Biochemist: This site mixes exposed aromatic rings with acidic and amide side chains, mostly on helices. How does an antibody Fv cover the greasy parts while satisfying the polar ones? The target is a CHCH domain-containing protein from Heterotrichida.

Target: MSWNFFDSWKSKRSSEKPIKCNEKEMADQESKCKKIYSVWQECVDNCGFNDPVCREKHLDKYYKCVTIQNRMKTYLLDQDLHK

Starting Fv: VH: EVQLQESGPSLVKPSQTLSLTCSVTGDSVTSNWWSWIRKFPGNKLEYMGYIGKSGSTNYHPSLKSRISITRDTSKNQYYLQLNSVTTEDTATYYCASLFNGVWGAGTTVTVSS VL: DIVLTQSPATLSVTPGDSVSLSCRASQSVYGFLHWYQQKSHESPRLLIKYASMSSSGIPSRFSGSGSGTDFTLSINSVETEDFGMYFCQQMYLMLLTFGGGTKLEIK

Folding the sequences together gives this model.
């Protein structure tokens, strides 16, 4: 749980910020997340879905990666829509 | 381009074994993690289990004593076998990729005398 | 088991309206929540993965937000093709669980 999770983040969208990027940076991030995802999938296959190491080490890393990826995607879509 | 198609009987008698086939196209059955999910009357969805890339399986604890998920690489198919069915097993059964969100259209199975 | 409660059960709207669908988890699933669309006699279609990431080929009018226990699927300017059922699913822990669904219908 993030510190002060209910107090500081009551608004559903208040903490979500676009990340400035170009197409190459977005593609590099997508590739990075795909690699992390594959490592998580292999962990699940070897150790089980609920294995705490698979979740804490690999799934958490993947979640952080795709959160960044989504914020980059939001930036690029916003640049296209707000002309 | 991965497509999944369920096939099997639409009617099974109580105490019999329900056997379903998922045909996979656009991917190898050994290259992914494949699951079975069912939707009961009333729209309640239940995850049943999966077969992993290595052939390892994971089953819903309440089904573990009567479920089996297997595969056949030469036919590019994977299977659900559910033993000792009752009317409570009446549902629409889906095959789906575990991680990728690709599902079949589903096949309705009624367990009745 | 992690229970996912969706609301409202039915949402009646006119094309062009913007809507929000709610999914609440009985315990934190962090960001490991997905949204599906399912129309009659069709395969479920993955819309949003990991709370806020659009699936490949999904129109930009669909967006997801939330973390922990409270999640929202937003549809900006509903189109006629959007009517159907919407389910949330958590993928944080086995047993994987699904919400009861929200029916999006015309008028």
């Amino acid at each position: 749980m993030s510190w002060n999770f209910f107090d500081s983040w009551k608004s559903k969208r208040s903490s979500e910020k676009p990340i400035k990027c170009n197409e190459k940076e977005m593609a590099d991030q997508e590739s990075k997340c795909k690699k992390i995802y594959s490592v998580w999938q292999e962990c699940v296959d070897n150790c089980g879905f609920n294995d705490p190491v698979c979740r804490e080490k690999h799934l958490d890393k993947y979640y952080k990666c795709v959160t960044i990826q989504n914020r980059m995607k939001t930036y690029l879509l916003d640049q296209d829509l707000h002309k | 381009e991965v497509q999944l198609q369920e096939s099997g009987p639409s009617l099974v008698k109580p105490s019999q074994t329900l056997s379903l086939t998922c045909s996979v196209t656009g991917d190898s059955v050994t290259s992914n993690w494949w699951s079975w999910i069912r939707k009961f009357p009333g729209n309640k969805l239940e995850y049943m289990g999966y077969i992993g890339k290595s052939g390892s399986t994971n089953y819903h604890p309440s089904l573990k004593s009567r479920i089996s998920i297997t595969r056949d690489t030469s036919k590019n198919q994977y299977y659900l076998q559910l033993n000792s069915v009752t009317t409570e097993d009446t549902a629409t059964y889906y095959c789906a990729s575990l991680f990728n969100g690709v599902w079949g259209a589903g096949t309705t199975v009624t367990v009745s005398s | 088991d992690i229970v996912l409660t969706q609301s409202p059960a039915t949402l009646s709207v006119t094309p062009g309206d913007s809507v929000s669908l709610s999914c609440r988890a009985s315990q934190s699933v962090y960001g490991f929540l997905h949204w599906y669309q399912q129309k009659s006699h069709e395969s479920p279609r993955l819309l949003i993965k990991y709370a806020s990431m659009s699936s490949s080929g999904i129109p930009s009018r669909f967006s997801g937000s939330g973390s922990g226990t409270d999640f929202t699927l937003s549809i900006n300017s509903v189109e006629t093709e959007d009517f159907g059922m919407y389910f949330c699913q958590q993928m944080y822990l086995m047993l994987l669980t699904f919400g009861g669904g929200t029916k999006l219908e015309i008028k």

Structural biologist: Every structure and binding effect we discuss is computed, not measured. Residues are numbered sequentially along each chain, without an antibody numbering scheme. Each mutant is compared with the reference, the best design so far.

Biochemist: What do heavy-chain G52K and light-chain Y30L and Y50R do together?

Structural biologist: G52 grazes target D45, Y30 has no steady partner, and Y50 lies against target Y37 and Y62. The mutant ranks lower. Its placement is uncertain; losing an aromatic contact may matter, but the mutations cannot be separated.

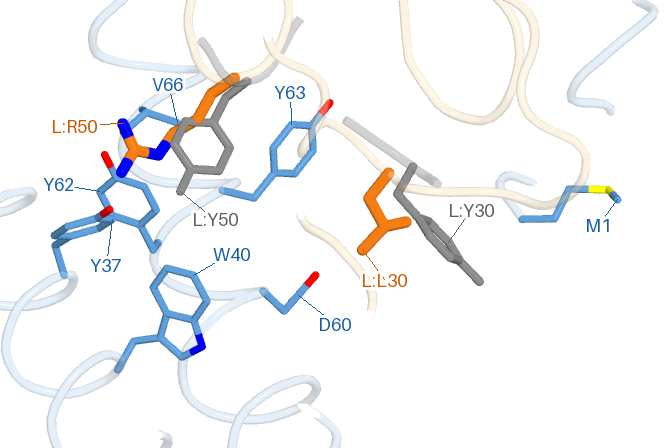
Light-chain Y50R and Y30L on the reference pose near target Y37, D60, Y62 and Y63, with old side chains gray, new ones orange and target residues blue. Here and below, any dashes link polar atoms that lie close in one sampled model; the text follows the consensus of the predictions, so the two can differ.

Biochemist: And light-chain Y92W alone?

Structural biologist: Y92 rests against target R55. Tryptophan is predicted to be deleterious. No reliable pose emerges, so poor accommodation of the larger ring is only a guess.

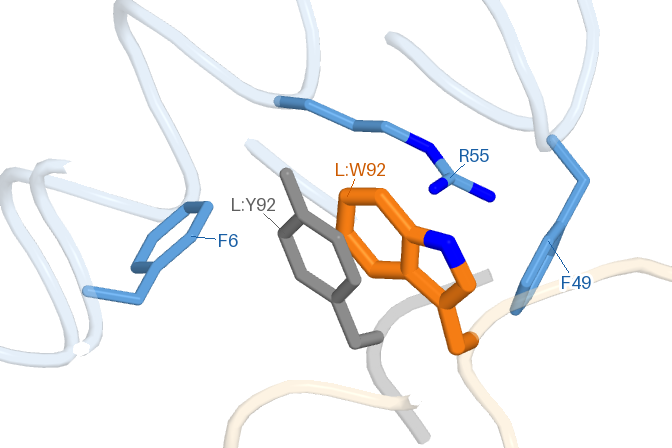
Light-chain Y92W with target F49 and R55.

Biochemist: What about heavy-chain G52E with light-chain S52K and Y92Q?

Structural biologist: G52 sits by target D45, S52 hydrogen-bonds to target N70, and Y92 contacts target R55. The modelled interaction gets weaker, so the start remains the reference. The new contacts are unresolved, though glutamate beside D45 could be repelled.

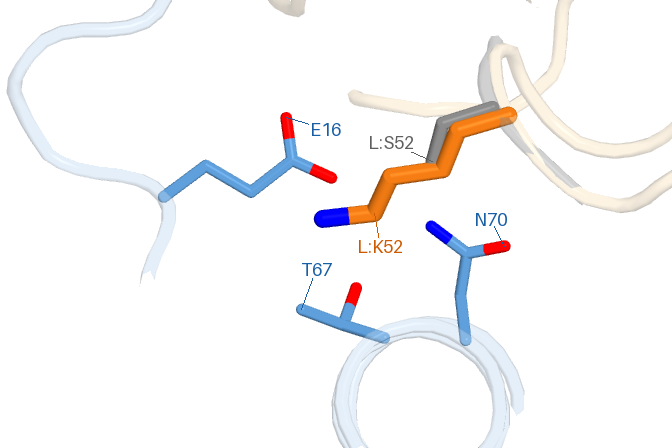
Light-chain S52K on the reference pose, near target T67 and N70.

Biochemist: Suppose we combine heavy-chain W33H and K53R with light-chain M53I.

Structural biologist: W33 lies against target Q41 and D45, hydrogen-bonding to the latter. K53 has a salt bridge to target E42 and a backbone hydrogen bond with D45, while M53 touches target V66. This mutant ranks far higher and becomes the reference.

H33 now hydrogen-bonds to Q41 and D45, R53 lies along both and forms a salt bridge with D45, and I53 contacts target V66 and N70. Heavy-chain S54 loses its bonds to D45, and light-chain L96 leaves target F49. Better polar pairing around D45 plausibly outweighs those losses, although no single mutation can take the credit.

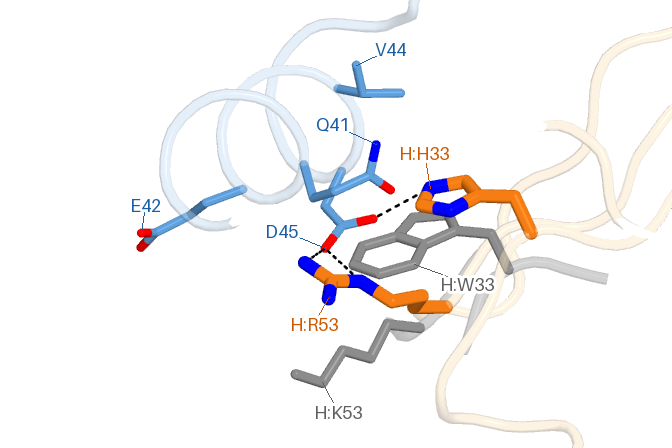
Heavy-chain W33H and K53R with target Q41, E42, V44 and D45.

Biochemist: How about heavy-chain H33L with light-chain I53L and Y92F?

Structural biologist: H33 and I53 have the contacts just described, and Y92 now only brushes target F49 and R55. The combination is predicted to destabilize the complex greatly. The pose shifts, with F92 meeting target R55 and L59 while both new leucines make scant contact. Leucine cannot reproduce histidine's hydrogen bonds and branches differently from isoleucine, so either replacement could contribute.

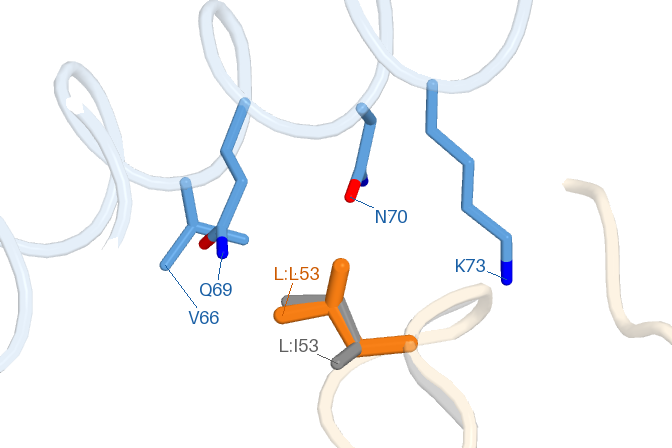
Light-chain I53L near target V66, Q69, N70 and K73, with the reference laid onto the new pose.

Biochemist: And heavy-chain H33Y with light-chain Y92F and M94L?

Structural biologist: H33 bonds to target Q41 and D45, and Y92 is peripheral. M94 rests on target F49 and has a backbone hydrogen bond with target N50. These mutations are expected to reduce affinity sharply. Without a dependable pose, the contacts cannot explain why.

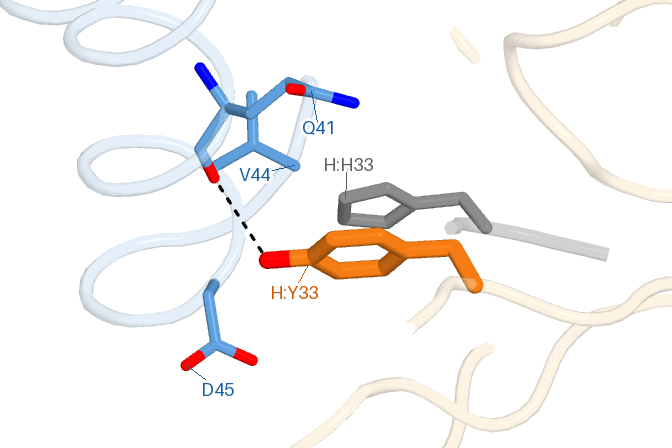
Heavy-chain H33Y with target Q41, V44 and D45.

Biochemist: What does heavy-chain F99W do by itself?

Structural biologist: F99 nestles against target W40, Q41 and F49. The modelled interaction gets much weaker. The new geometry is uncertain, but this isolated change suggests that the space suits a phenyl ring better than a bulkier indole.

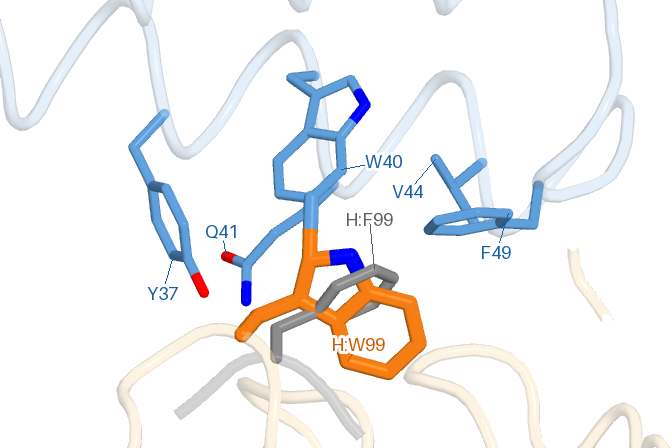
Heavy-chain F99W among target Y37, W40, Q41, V44 and F49.

Biochemist: What about heavy-chain Y50W and F99M with light-chain I53T?

Structural biologist: Heavy-chain Y50 skims target V44 and F49, F99 meets the target's W40 and F49 rings, and I53 covers target V66 and N70. The mutant ranks far lower. It cannot be placed reliably; losing the flat phenyl ring, shrinking isoleucine to a polar residue and enlarging tyrosine are all possible causes.

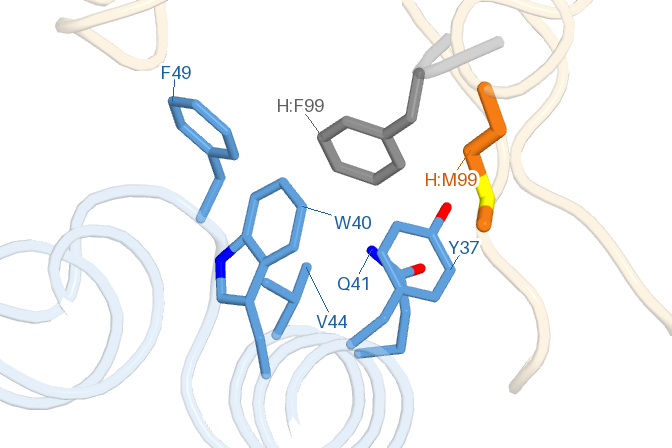
Heavy-chain F99M on the reference pose, near target W40, Q41 and F49.

Biochemist: And heavy-chain F99W paired with light-chain L93F?

Structural biologist: F99 occupies that aromatic patch, and L93 leans on target R55. The pair is predicted to be strongly deleterious. No trustworthy structure results, and since F99W alone is already costly, we learn little about L93F.

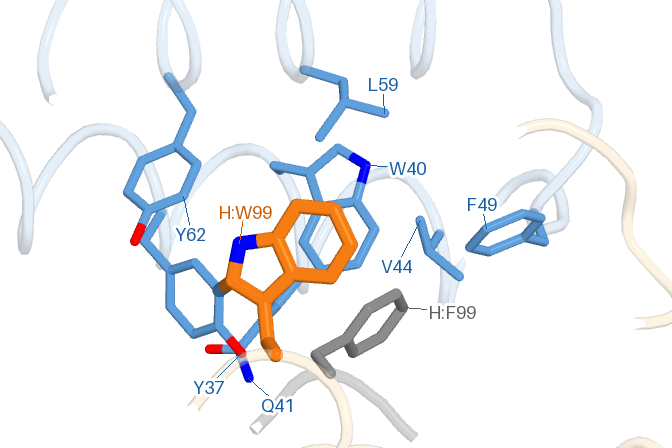
Heavy-chain F99W with target W40, F49, L59 and Y62.

Biochemist: What happens with heavy-chain N58E?

Structural biologist: N58 has no consistent target contact. The mutation is predicted to destabilize the complex substantially. E58 finds no partner either, but the pose shifts: target Q41 loses heavy-chain H33 and F99 and gains heavy-chain N32, while light-chain L96 regains target F49. Added negative charge may suit this acidic site poorly, though no direct contact explains the result.

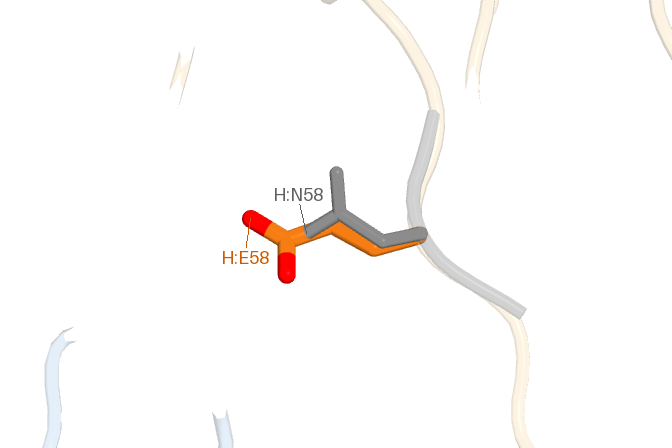
Heavy-chain N58E, with no target residue close enough to draw.

Biochemist: How do heavy-chain Y50K and F99D fare with light-chain S52K?

Structural biologist: Y50 lightly touches target V44 and F49, S52 just reaches target N70, and F99 sits against target W40, Q41 and F49. Expected affinity falls steeply. The arrangement is unresolved, but burying aspartate among aromatic rings would probably be costly, whatever the lysines contribute.

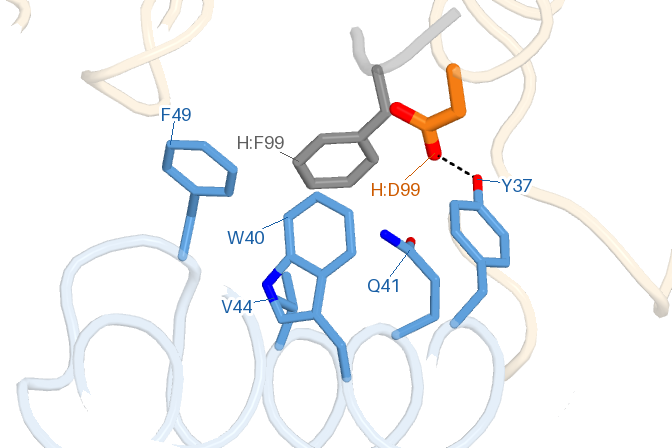
Heavy-chain F99D with target W40, Q41 and F49.

Biochemist: Take heavy-chain R53W with light-chain L93A.

Structural biologist: R53 lies along target Q41 and pairs with target D45, while L93 contacts target R55. This mutant ranks far below the reference. Its contacts are uncertain, but tryptophan cannot form the salt bridge and alanine offers less surface, so both may hurt.

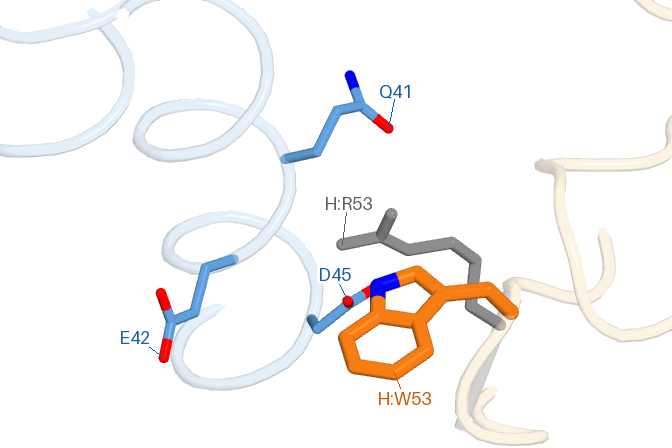
Heavy-chain R53W on the reference pose, near target Q41, E42 and D45.

Biochemist: And heavy-chain H33Y with R53K?

Structural biologist: Both existing residues engage target Q41 and D45. The modelled interaction becomes far weaker. Y33 touches both and hydrogen-bonds to the Q41 backbone, K53 also bonds to Q41, and light-chain L93 leaves target R55. Neither new residue bonds to D45, which suggests that keeping a ring and a positive charge is insufficient without the geometry to engage that carboxylate.

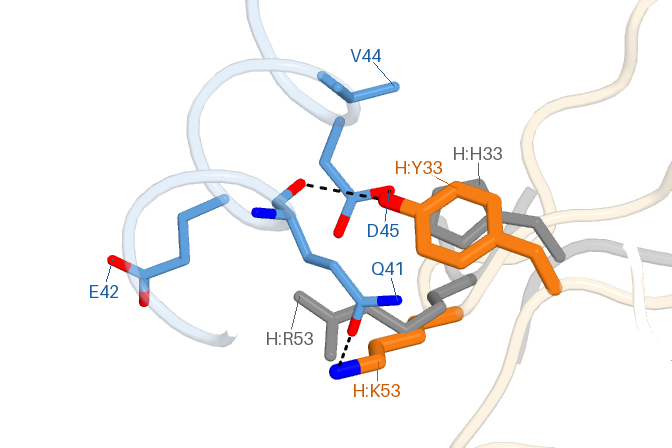
Heavy-chain H33Y and R53K with target Q41, E42, V44 and D45.

Biochemist: What about heavy-chain S54K?

Structural biologist: S54 makes only glancing contact with target D45. Lysine is predicted to be beneficial, and this mutant becomes the reference. K54 forms a salt bridge with target E42, lies against D45 and hydrogen-bonds to target N46. Its length and charge apparently reach partners that serine cannot.

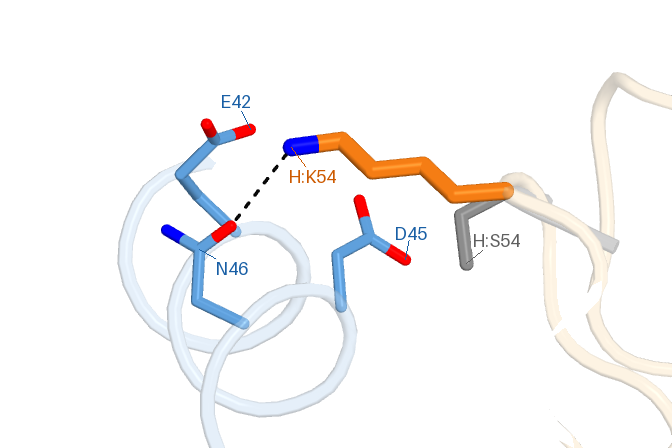
Heavy-chain S54K with target E42, D45 and N46.

Biochemist: And light-chain Y30R with G31S?

Structural biologist: Y30 lacks a steady partner, and G31 scarcely reaches target Y63. The pair is expected to enhance affinity and is carried into the reference. R30 forms salt bridges with target E56 and D60, and S31 settles against Y63. Light-chain F32, Y50 and L93 gain contacts with target R55, L59 and N50, respectively. Meanwhile, heavy-chain H33 and F99 let go of target Q41, and light-chain Y92 loses a hydrogen bond to R55. Pairing with another acidic patch probably helps, but serine's share is unknown.

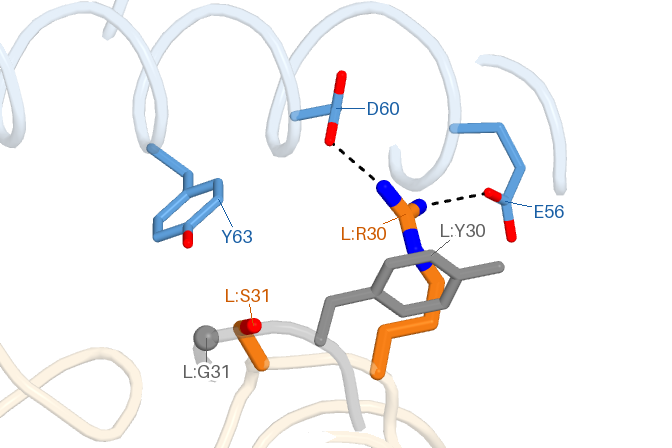
Light-chain Y30R and G31S with target E56, D60 and Y63.

Biochemist: What do heavy-chain H33Y and F99L do with light-chain F32D?

Structural biologist: H33 now touches target V44 and bonds to target D45, F99 meets target W40 and F49, and F32 spans target R55, L59 and Y63. The mutant ranks much lower. In a different pose, Y33 still bonds to D45 and L99 still meets W40 and F49, while D32 has just a salt bridge to R55. That ion pair may be poor compensation for broad aromatic contact, though the other mutations and the rearrangement cloud the cause.

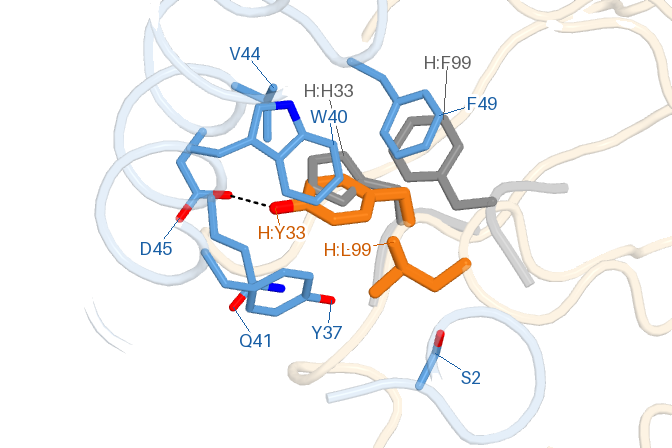
Heavy-chain F99L and H33Y near target W40, V44, D45 and F49, with the reference laid onto the new pose.

Biochemist: Which design comes out best overall?

Structural biologist: The one carrying heavy-chain W33H, K53R and S54K with light-chain Y30R, G31S and M53I. It ranks far above the start, and its interface is predicted with confidence.

Final Fv: VH: EVQLQESGPSLVKPSQTLSLTCSVTGDSVTSNHWSWIRKFPGNKLEYMGYIGRKGSTNYHPSLKSRISITRDTSKNQYYLQLNSVTTEDTATYYCASLFNGVWGAGTTVTVSS VL: DIVLTQSPATLSVTPGDSVSLSCRASQSVRSFLHWYQQKSHESPRLLIKYASISSSGIPSRFSGSGSGTDFTLSINSVETEDFGMYFCQQMYLMLLTFGGGTKLEIK

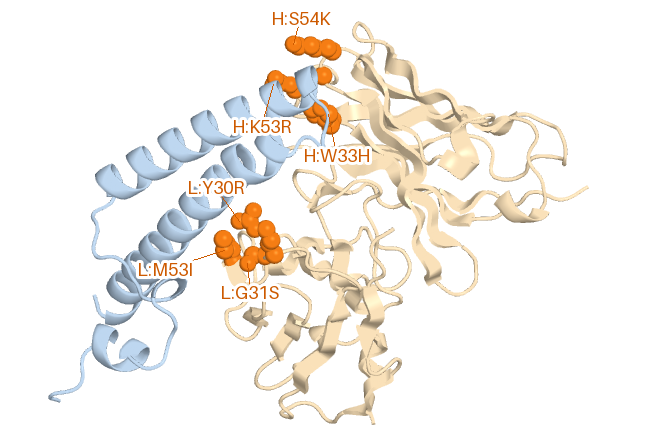
The final complex, with the target pale blue, the binder pale orange and side chains that differ from the start as orange spheres.

Biochemist: So what does this target want from a binder?

Structural biologist: The predictions favor long, positive side chains at its acidic patches: heavy-chain R53 and K54 at target E42 and D45, and light-chain R30 at target E56 and D60. They also favor a compact hydrogen-bonding ring, heavy-chain H33, beside D45.

For the nonpolar surface, they favor heavy-chain F99 against target W40 and F49, with light-chain M91, M94 and L96 also around F49. The rings of light-chain F32 and Y50 cover target L59 and Y63, and branched light-chain I53 fits by target V66.

They argue against tryptophan at heavy-chain 99 or light-chain 92, and against glutamate at heavy-chain 58. Other replacements of heavy-chain F99, H33 or R53, or of light-chain F32 or I53, also look unfavorable, although that evidence comes only from combined mutations.